Scientist: The target is the dihydrolipoyllysine-residue succinyltransferase component of the 2-oxoglutarate dehydrogenase complex, from Alphaproteobacteria.

Target sequence: MDDSMIVDPQPRLRELGKTEKLMVRAMNAAWAAPMFAVTVEVDMTAATARRSPGVTLTDVILADCAATLRGHPALNAHWQDGGVAEYDRVNLGLAVASEKGLTVPVIHGADGLSLEEIAQSRKTLVERVRAGRIGIAQVMGGTFTVSNLGMFGVTRFTAIINPPQVAILAVGGTIQRHVWNGGDPQWRPMAEFTLTSDHRAVDGARAAAFLADLRQRLETAA

Starting minibinder: GERLFKAQYIDDDGNVVIELRIERSDDDDDDRYDLYIEIIDYDGDTVSSNTQRYDVTKAEAQEIKNDRDKLREVLDQFRNQIGPDEKLRLVVEQ

Structure prediction before any mutation:
Amino acid sequence: MDDSMIVDPQPRLRELGKTEKLMVRAMNAAWAAPMFAVTVEVDMTAATARRSPGVTLTDVILADCAATLRGHPALNAHWQDGGVAEYDRVNLGLAVASEKGLTVPVIHGADGLSLEEIAQSRKTLVERVRAGRIGIAQVMGGTFTVSNLGMFGVTRFTAIINPPQVAILAVGGTIQRHVWNGGDPQWRPMAEFTLTSDHRAVDGARAAAFLADLRQRLETAA
Amino acid sequence: GERLFKAQYIDDDGNVVIELRIERSDDDDDDRYDLYIEIIDYDGDTVSSNTQRYDVTKAEAQEIKNDRDKLREVLDQFRNQIGPDEKLRLVVEQ
């Protein structure tokens, strides 16, 4: 046997930054939930038509999500020891990815806001996150979260729940697809919506029912 | 700026895992306060932390200082990032 020392490859250690370490802790905490995902395709024609100056497609999605959650209290909930805390009002978190880490500002009482009020709140909250001026009250009390990666060209993704919430909605990008809707095939602006849920609080039927109602609301002309 | 308030969540081993500080902003002329949340990670002999800063109003700062239920509500917003099963003890300093 050769008596020389074996020269192992020398790895380059990349230390995690402070923001990355916080994300690792959040991901580990979320792993305690037995998560599962359900996806639907949504025809975005009607939702896109509801945009206006100052009102983005994300705002339309937030508004319809908040309205849909009113009929689905099991998804508008927190996991607690020994049970599930369901909330009467929808405090809708919007995941904002940045170089400084994950921040989830909250639109409180979103189910009671007009589309325009949701758009103004989203604009204000995102501006404050980007400026480093988000208030503590503006990150507290979320009951459900929406994460939209469509602007990055992502078709579909599975988001990780933001504990103690029991569900999170992942929104993919709108792309033109050739679809058959009971007549001649048409090019339609389609997006994939994926709901990740904590199976201790939400079963597959409830997740599917929520997505079906959300899809119908988004696809219905104003 | 001037520290108004400090509170900590401490684990069963006596380690501070979350620290909240409220301090008056010292470099402008408004009556603003900064809330700092520090999440502290212990990895063997190595201690590292991440500190996040949030705006607070004077009224919010006083409420957090004077109301232990409100203080716990704020701290609990961040405890889920360290595991929901950990037992944490609240310690408040002036």

Colleague: All the structures and binding outcomes here are computed, and none is measured.

Scientist: What does Q81E do in the binder's second helix?

Colleague: Q81 only grazes the target's L22, R25 and A26. Predicted affinity is about the same, so the starting design remains the baseline. The glutamate finds no steady partner, which suggests those light contacts contribute little.

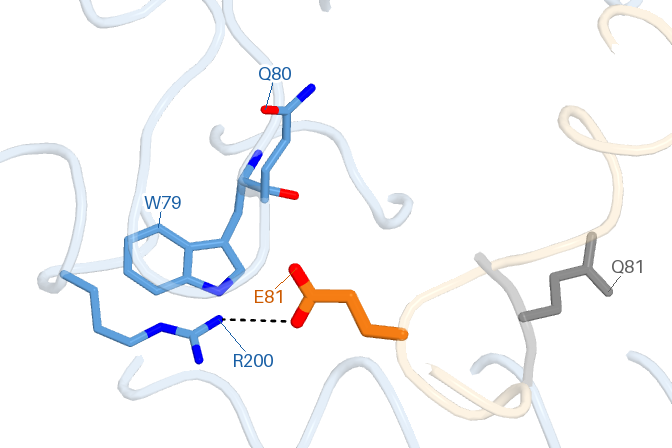
Q81E near target W79, Q80 and R200, with the old binder laid onto the new pose, the old side chain gray, the new one orange and target residues blue. In every panel, a dashed line is a polar contact in that particular model; a bond that most other predictions lack is treated as absent in the text.

Scientist: How about R53H, E60Q and E73R together?

Colleague: R53, on strand 4, hydrogen-bonds to the backbone of target G132, near the like-charged R133. E60, on helix 1, brushes target I136 and A137, and E73, on helix 2, rests against target M140. This candidate has lower predicted affinity and is dropped. H53 keeps the hydrogen bond, Q60 skims A137, and R73 hardly reaches M140. Binder I82 also leaves target R25. Looser packing may be responsible, but no replacement can be singled out.

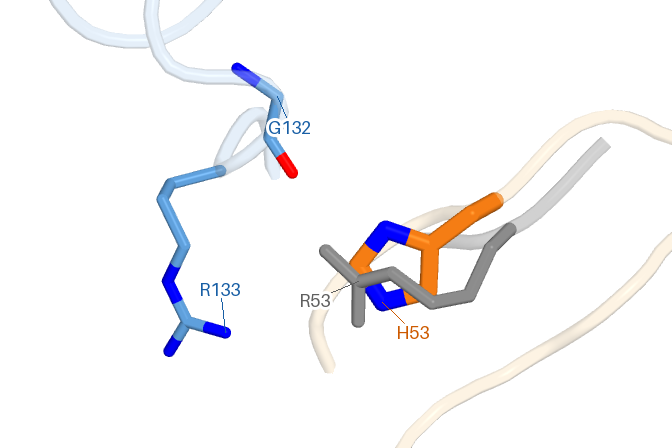
R53H with target G132 and R133.

Scientist: And S48Q, on strand 4?

Colleague: The serine just reaches target K21. Predicted affinity holds level, and the baseline stays. Glutamine meets K21 just as faintly, so extra length alone seems to add nothing.

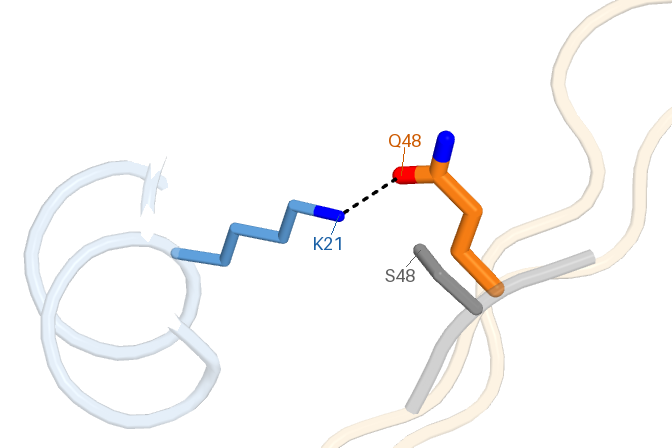
S48Q beside target K21.

Scientist: What happens with R53G, Y54L and Q77M?

Colleague: R53 bonds to target G132, while its neighbor Y54 lies against target I134, G135, I136 and V139. Q77, on helix 2, hydrogen-bonds to the target's V139 backbone and contacts M140. Predicted affinity is far lower, and the candidate is discarded. No reliable pose emerges, so its contacts cannot be read. Losing the broad tyrosine ring or loosening the strand with glycine could each contribute.

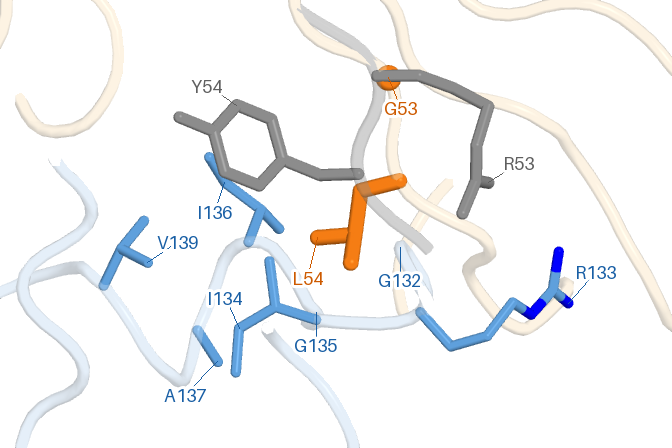
Y54L and R53G laid onto the earlier pose, with target G132 through A137 and V139.

Scientist: What about D55N by itself?

Colleague: D55, on strand 4, lies against target R133 and forms a salt bridge with it, while its backbone pairs with target I134 and I136. The replacement lowers predicted affinity, so aspartate stays. Asparagine preserves the packing and pairing, and bonds to the R133 backbone, but loses the salt bridge. Since the two side chains are similar in size, charge probably matters here.

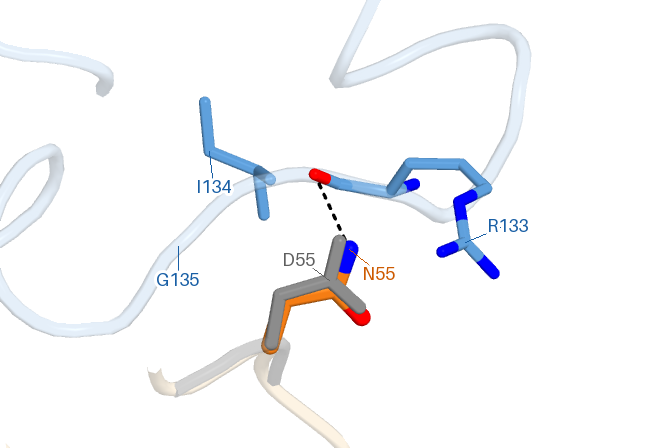
D55N with target R133, I134 and G135.

Scientist: How does N80S fare, in helix 2?

Colleague: N80 sits against target P163. There is no real change in predicted affinity, and the baseline stands. Serine contacts the same proline, so the amide appears dispensable.

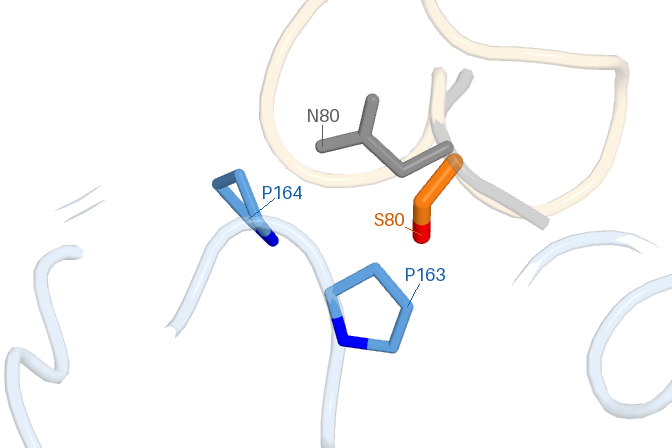
N80S with target P163 and P164.

Scientist: Suppose R32M, Q81E and I82A come together?

Colleague: R32, on strand 3, is near the positive target R133. On helix 2, Q81 grazes target L22, R25 and A26, and I82 leans on R25. Predicted affinity comes out similar, and none is kept. M32 has no stable contact, E81 brushes R25 and A26, and A82 scarcely meets R25. Either these contacts matter little, or relief of repulsion offsets lost packing.

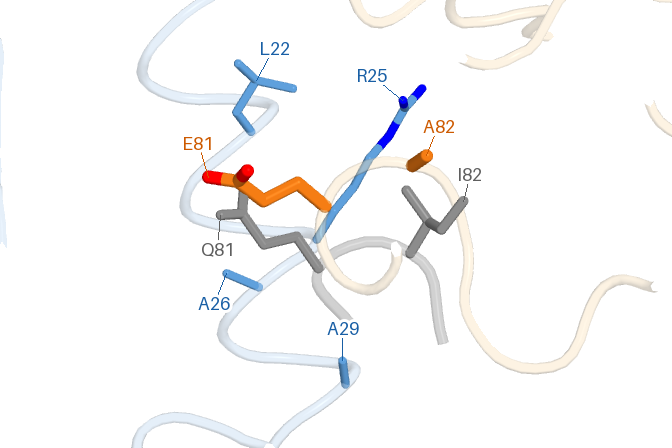
Q81E and I82A with target L22, R25, A26 and A29.

Scientist: And the shorter amide, Q81N?

Colleague: Q81 has only those faint contacts with the target helix carrying L22, R25 and A26. The candidate roughly matches the baseline in predicted affinity and is set aside. N81 settles against A26 while binder I82 loses its packing on R25, possibly an even trade.

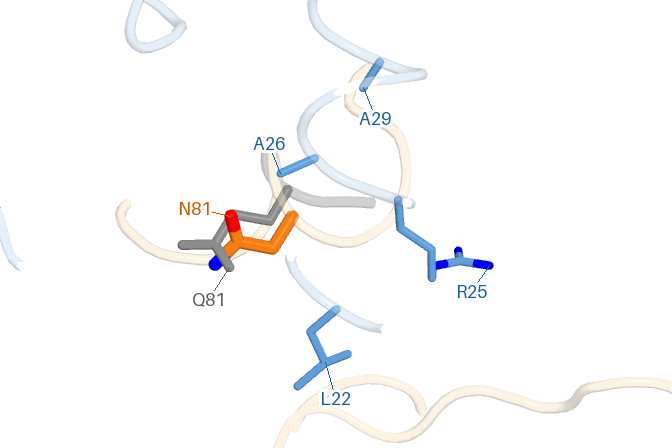
Q81N with target L22, R25, A26 and A29.

Scientist: What does D41N do on strand 3?

Colleague: D41 forms a salt bridge with target R25. Predicted affinity is essentially unchanged, and D41 remains. Asparagine makes only a glancing contact with R25, so this bridge seems less valuable than the one at binder position 55.

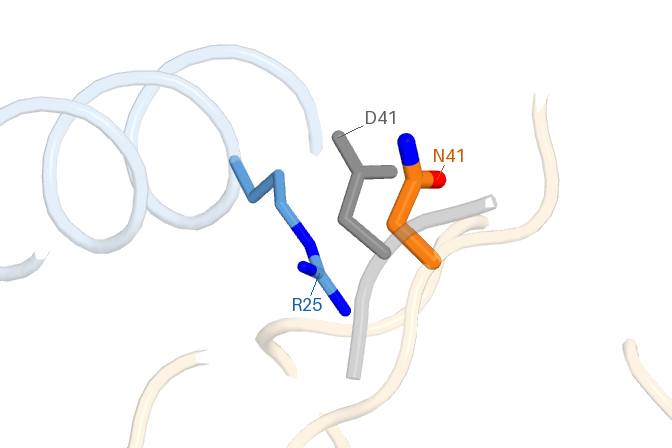
D41N beside target R25.

Scientist: How about D12E?

Colleague: D12 lies in a binder loop with no lasting target contact. Predicted affinity hardly moves, leaving the baseline in place. Glutamate finds no partner either, as expected away from the interface.

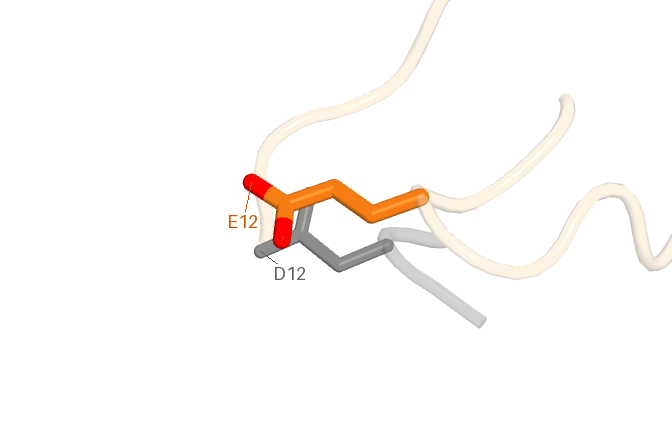
D12E, with no target residue close enough to draw.

Scientist: What if helix 2 takes I82F?

Colleague: I82 rests on target R25. Predicted affinity is much the same, so isoleucine stays. Phenylalanine also lies against R25, and binder Q81 now joins it. The site apparently accepts bulk without rewarding it.

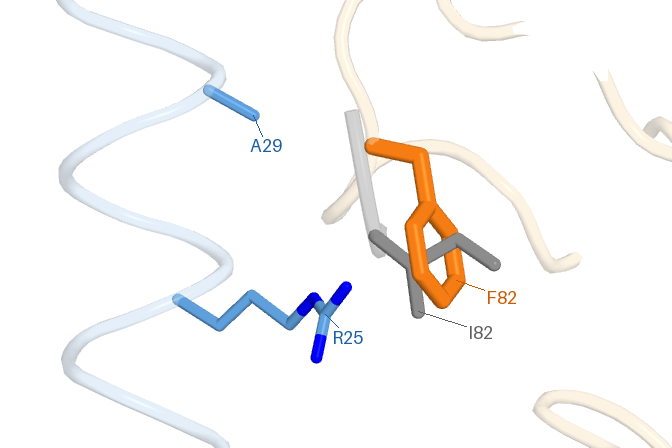
I82F with target R25 and A29.

Scientist: What comes of Y54D, V74A and I82T?

Colleague: Y54 covers target I134, G135, I136 and V139. V74, on helix 2, meets target I136 and M140, and I82 meets target R25. The result is far lower predicted affinity, and the baseline is retained. The candidate has no dependable placement. Putting a charge against a nonpolar patch while shrinking the valine is plausibly costly, though the effects cannot be separated.

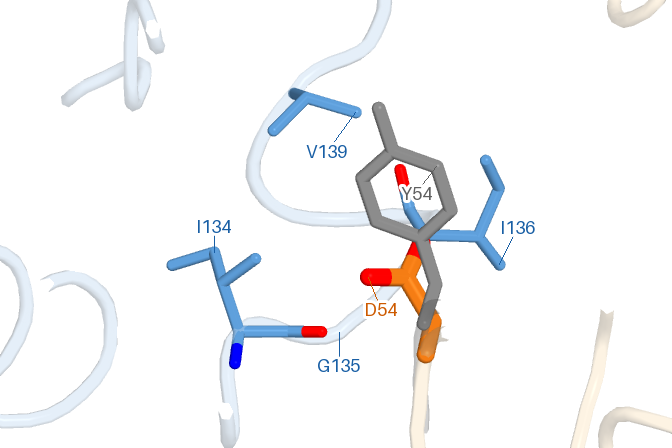
Y54D laid onto the earlier pose, with target I134, G135, I136 and V139.

Scientist: And S48D, D55E and I82V?

Colleague: S48 skims target K21, D55 bridges to target R133 and pairs with the backbone of I134 and I136, and I82 leans on target R25. Predicted affinity is higher, and all three enter the baseline. D48 forms salt bridges with target K18 and K21. E55 keeps the aspartate's contacts and adds a bridge to target R128, while V82 makes a backbone hydrogen bond with R25. Elsewhere, binder Q81 gains target L102, and binder N80 leaves target P163. Better pairing of acids with the target's basic residues is a likely reason, but no single replacement earns the credit.

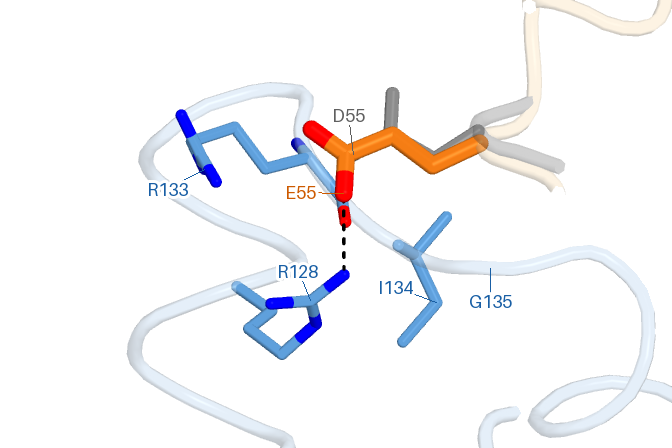
D55E with target R128, R133, I134 and G135.

Scientist: On that baseline, what does V74F do?

Colleague: V74 nestles against target I136 and M140. Predicted affinity is much lower, so valine is kept. No trustworthy pose is found. Probably the ring is too large for the space between helix 2 and the target.

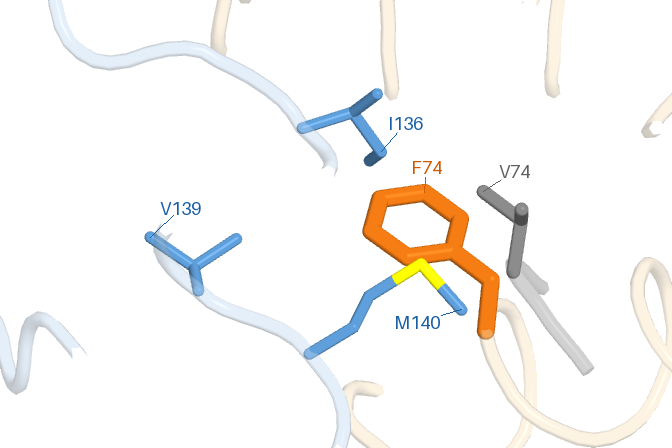
V74F with target I136, V139 and M140.

Scientist: And Q77F, a turn along that helix?

Colleague: Q77 bonds to the backbone of target V139 and lies against M140. Here predicted affinity is higher, and F77 joins the baseline. The ring gives up the hydrogen bond but presses on both V139 and M140, suggesting that nonpolar coverage is worth more at this spot. Binder N50 gains a bond to the target's K18 backbone, and binder Q52 contacts target L22. Meanwhile, binder D41 and Q81 lose their bonds to target R25, and Q81 loosens from target L102.

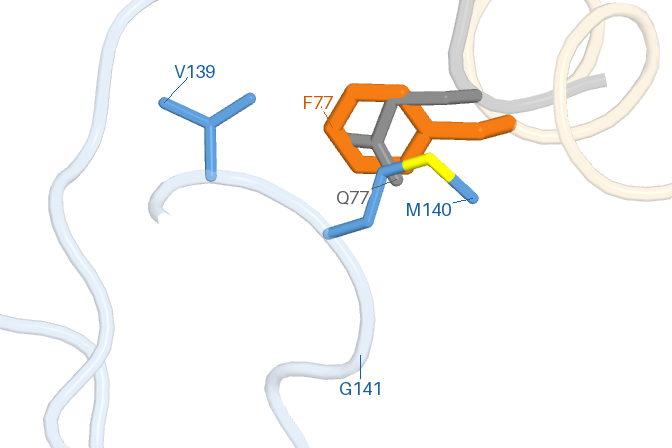
Q77F with target V139, M140 and G141.

Scientist: How do R53M, E55D and Q81M fare together?

Colleague: R53 bonds to the backbone of target G132. In this baseline, E55 bridges to target R128 and rests on R133, while Q81 brushes target residues including R25, L102 and P163. Predicted affinity stays about even, so none carries forward. M53 loses the hydrogen bond, D55 bridges to both arginines, and M81 lies against target L102 and T103. Binder Y54 and F77 also reach T103. Gains and losses may cancel, and aspartate evidently can reach R128 too.

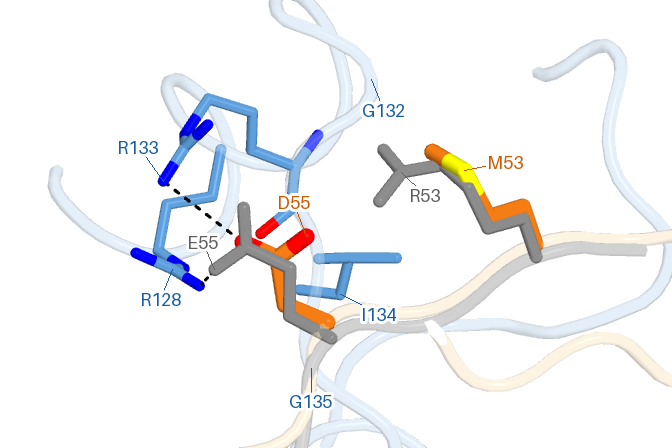
E55D and R53M with target R128 and G132 through G135.

Scientist: What about E55Q, E73A and F78Y?

Colleague: E55 engages target R128 and R133 and pairs with the backbone of I134 and I136. On helix 2, E73 contacts target M140, and F78 contacts target I136. This candidate is far lower in predicted affinity and is not kept. Its binding position is unresolved. The lost salt bridge, reduced packing and a hydroxyl near nonpolar I136 are all possible causes.

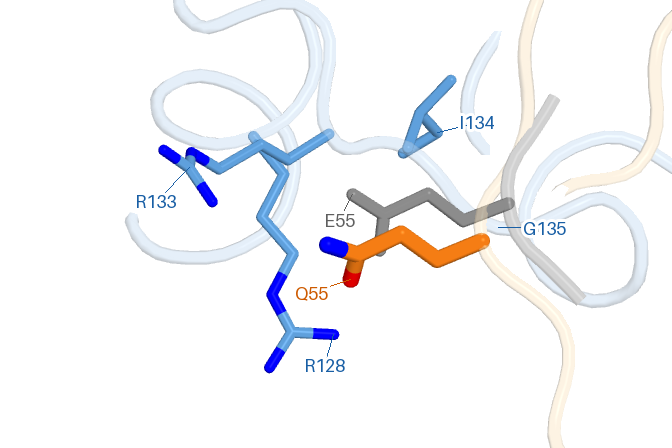
E55Q with target R128, R133, I134 and G135.

Scientist: And F77M?

Colleague: F77 covers target V139 and M140. With methionine, predicted affinity is lower, so phenylalanine stays. M77 touches the same residues, so its partners alone do not explain the drop. Elsewhere, binder D41 regains its bridge to target R25 and binder N50 switches from target K18 to T19, while binder Q52 loses target L22 and binder V82 loses its bond to R25. A rigid, flat ring may fit better than a flexible chain.

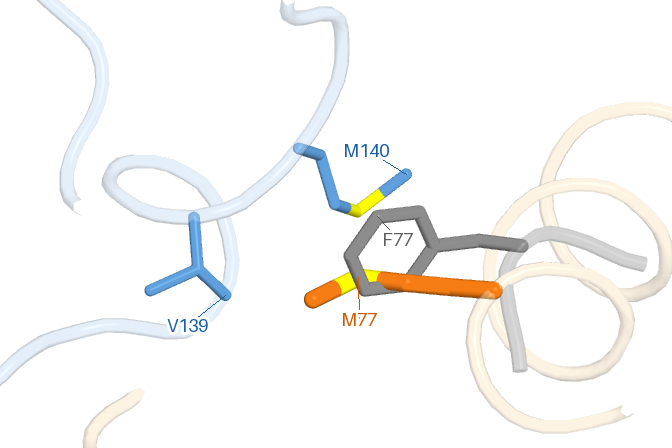
F77M with target V139 and M140.

Scientist: Which design is best overall?

Colleague: It carries S48D, D55E, Q77F and I82V, with higher predicted affinity than the start and a confidently modelled interface.

Final sequence: GERLFKAQYIDDDGNVVIELRIERSDDDDDDRYDLYIEIIDYDGDTVDSNTQRYEVTKAEAQEIKNDRDKLREVLDFFRNQVGPDEKLRLVVEQ

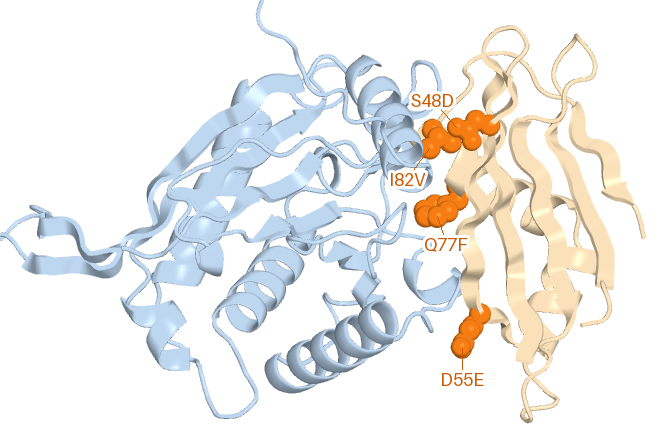
The whole final complex, with the target pale blue, the binder pale orange and side chains that differ from the start as orange spheres.

Scientist: So what does this target want from a binder?

Colleague: The predictions favor nonpolar coverage of the target's I136, V139 and M140. Binder L35, Y54, V56, V74, F77 and F78 supply it, and the clearest evidence supports a compact side chain at 74 and an aromatic ring at 77. They also favor an acid at binder position 55, facing target R128 and R133, with its backbone paired to target I134 and I136. An acid at binder position 48, facing target K18 and K21, may help, though it appears only alongside other replacements. Binder positions 41, 80, 81 and 82 look tolerant.

The predictions argue against a bulky ring at 74, a neutral amide at 55 and giving up the ring at 77. Replacing Y54 or F78 also looks risky, although that warning rests on candidates with several replacements at once.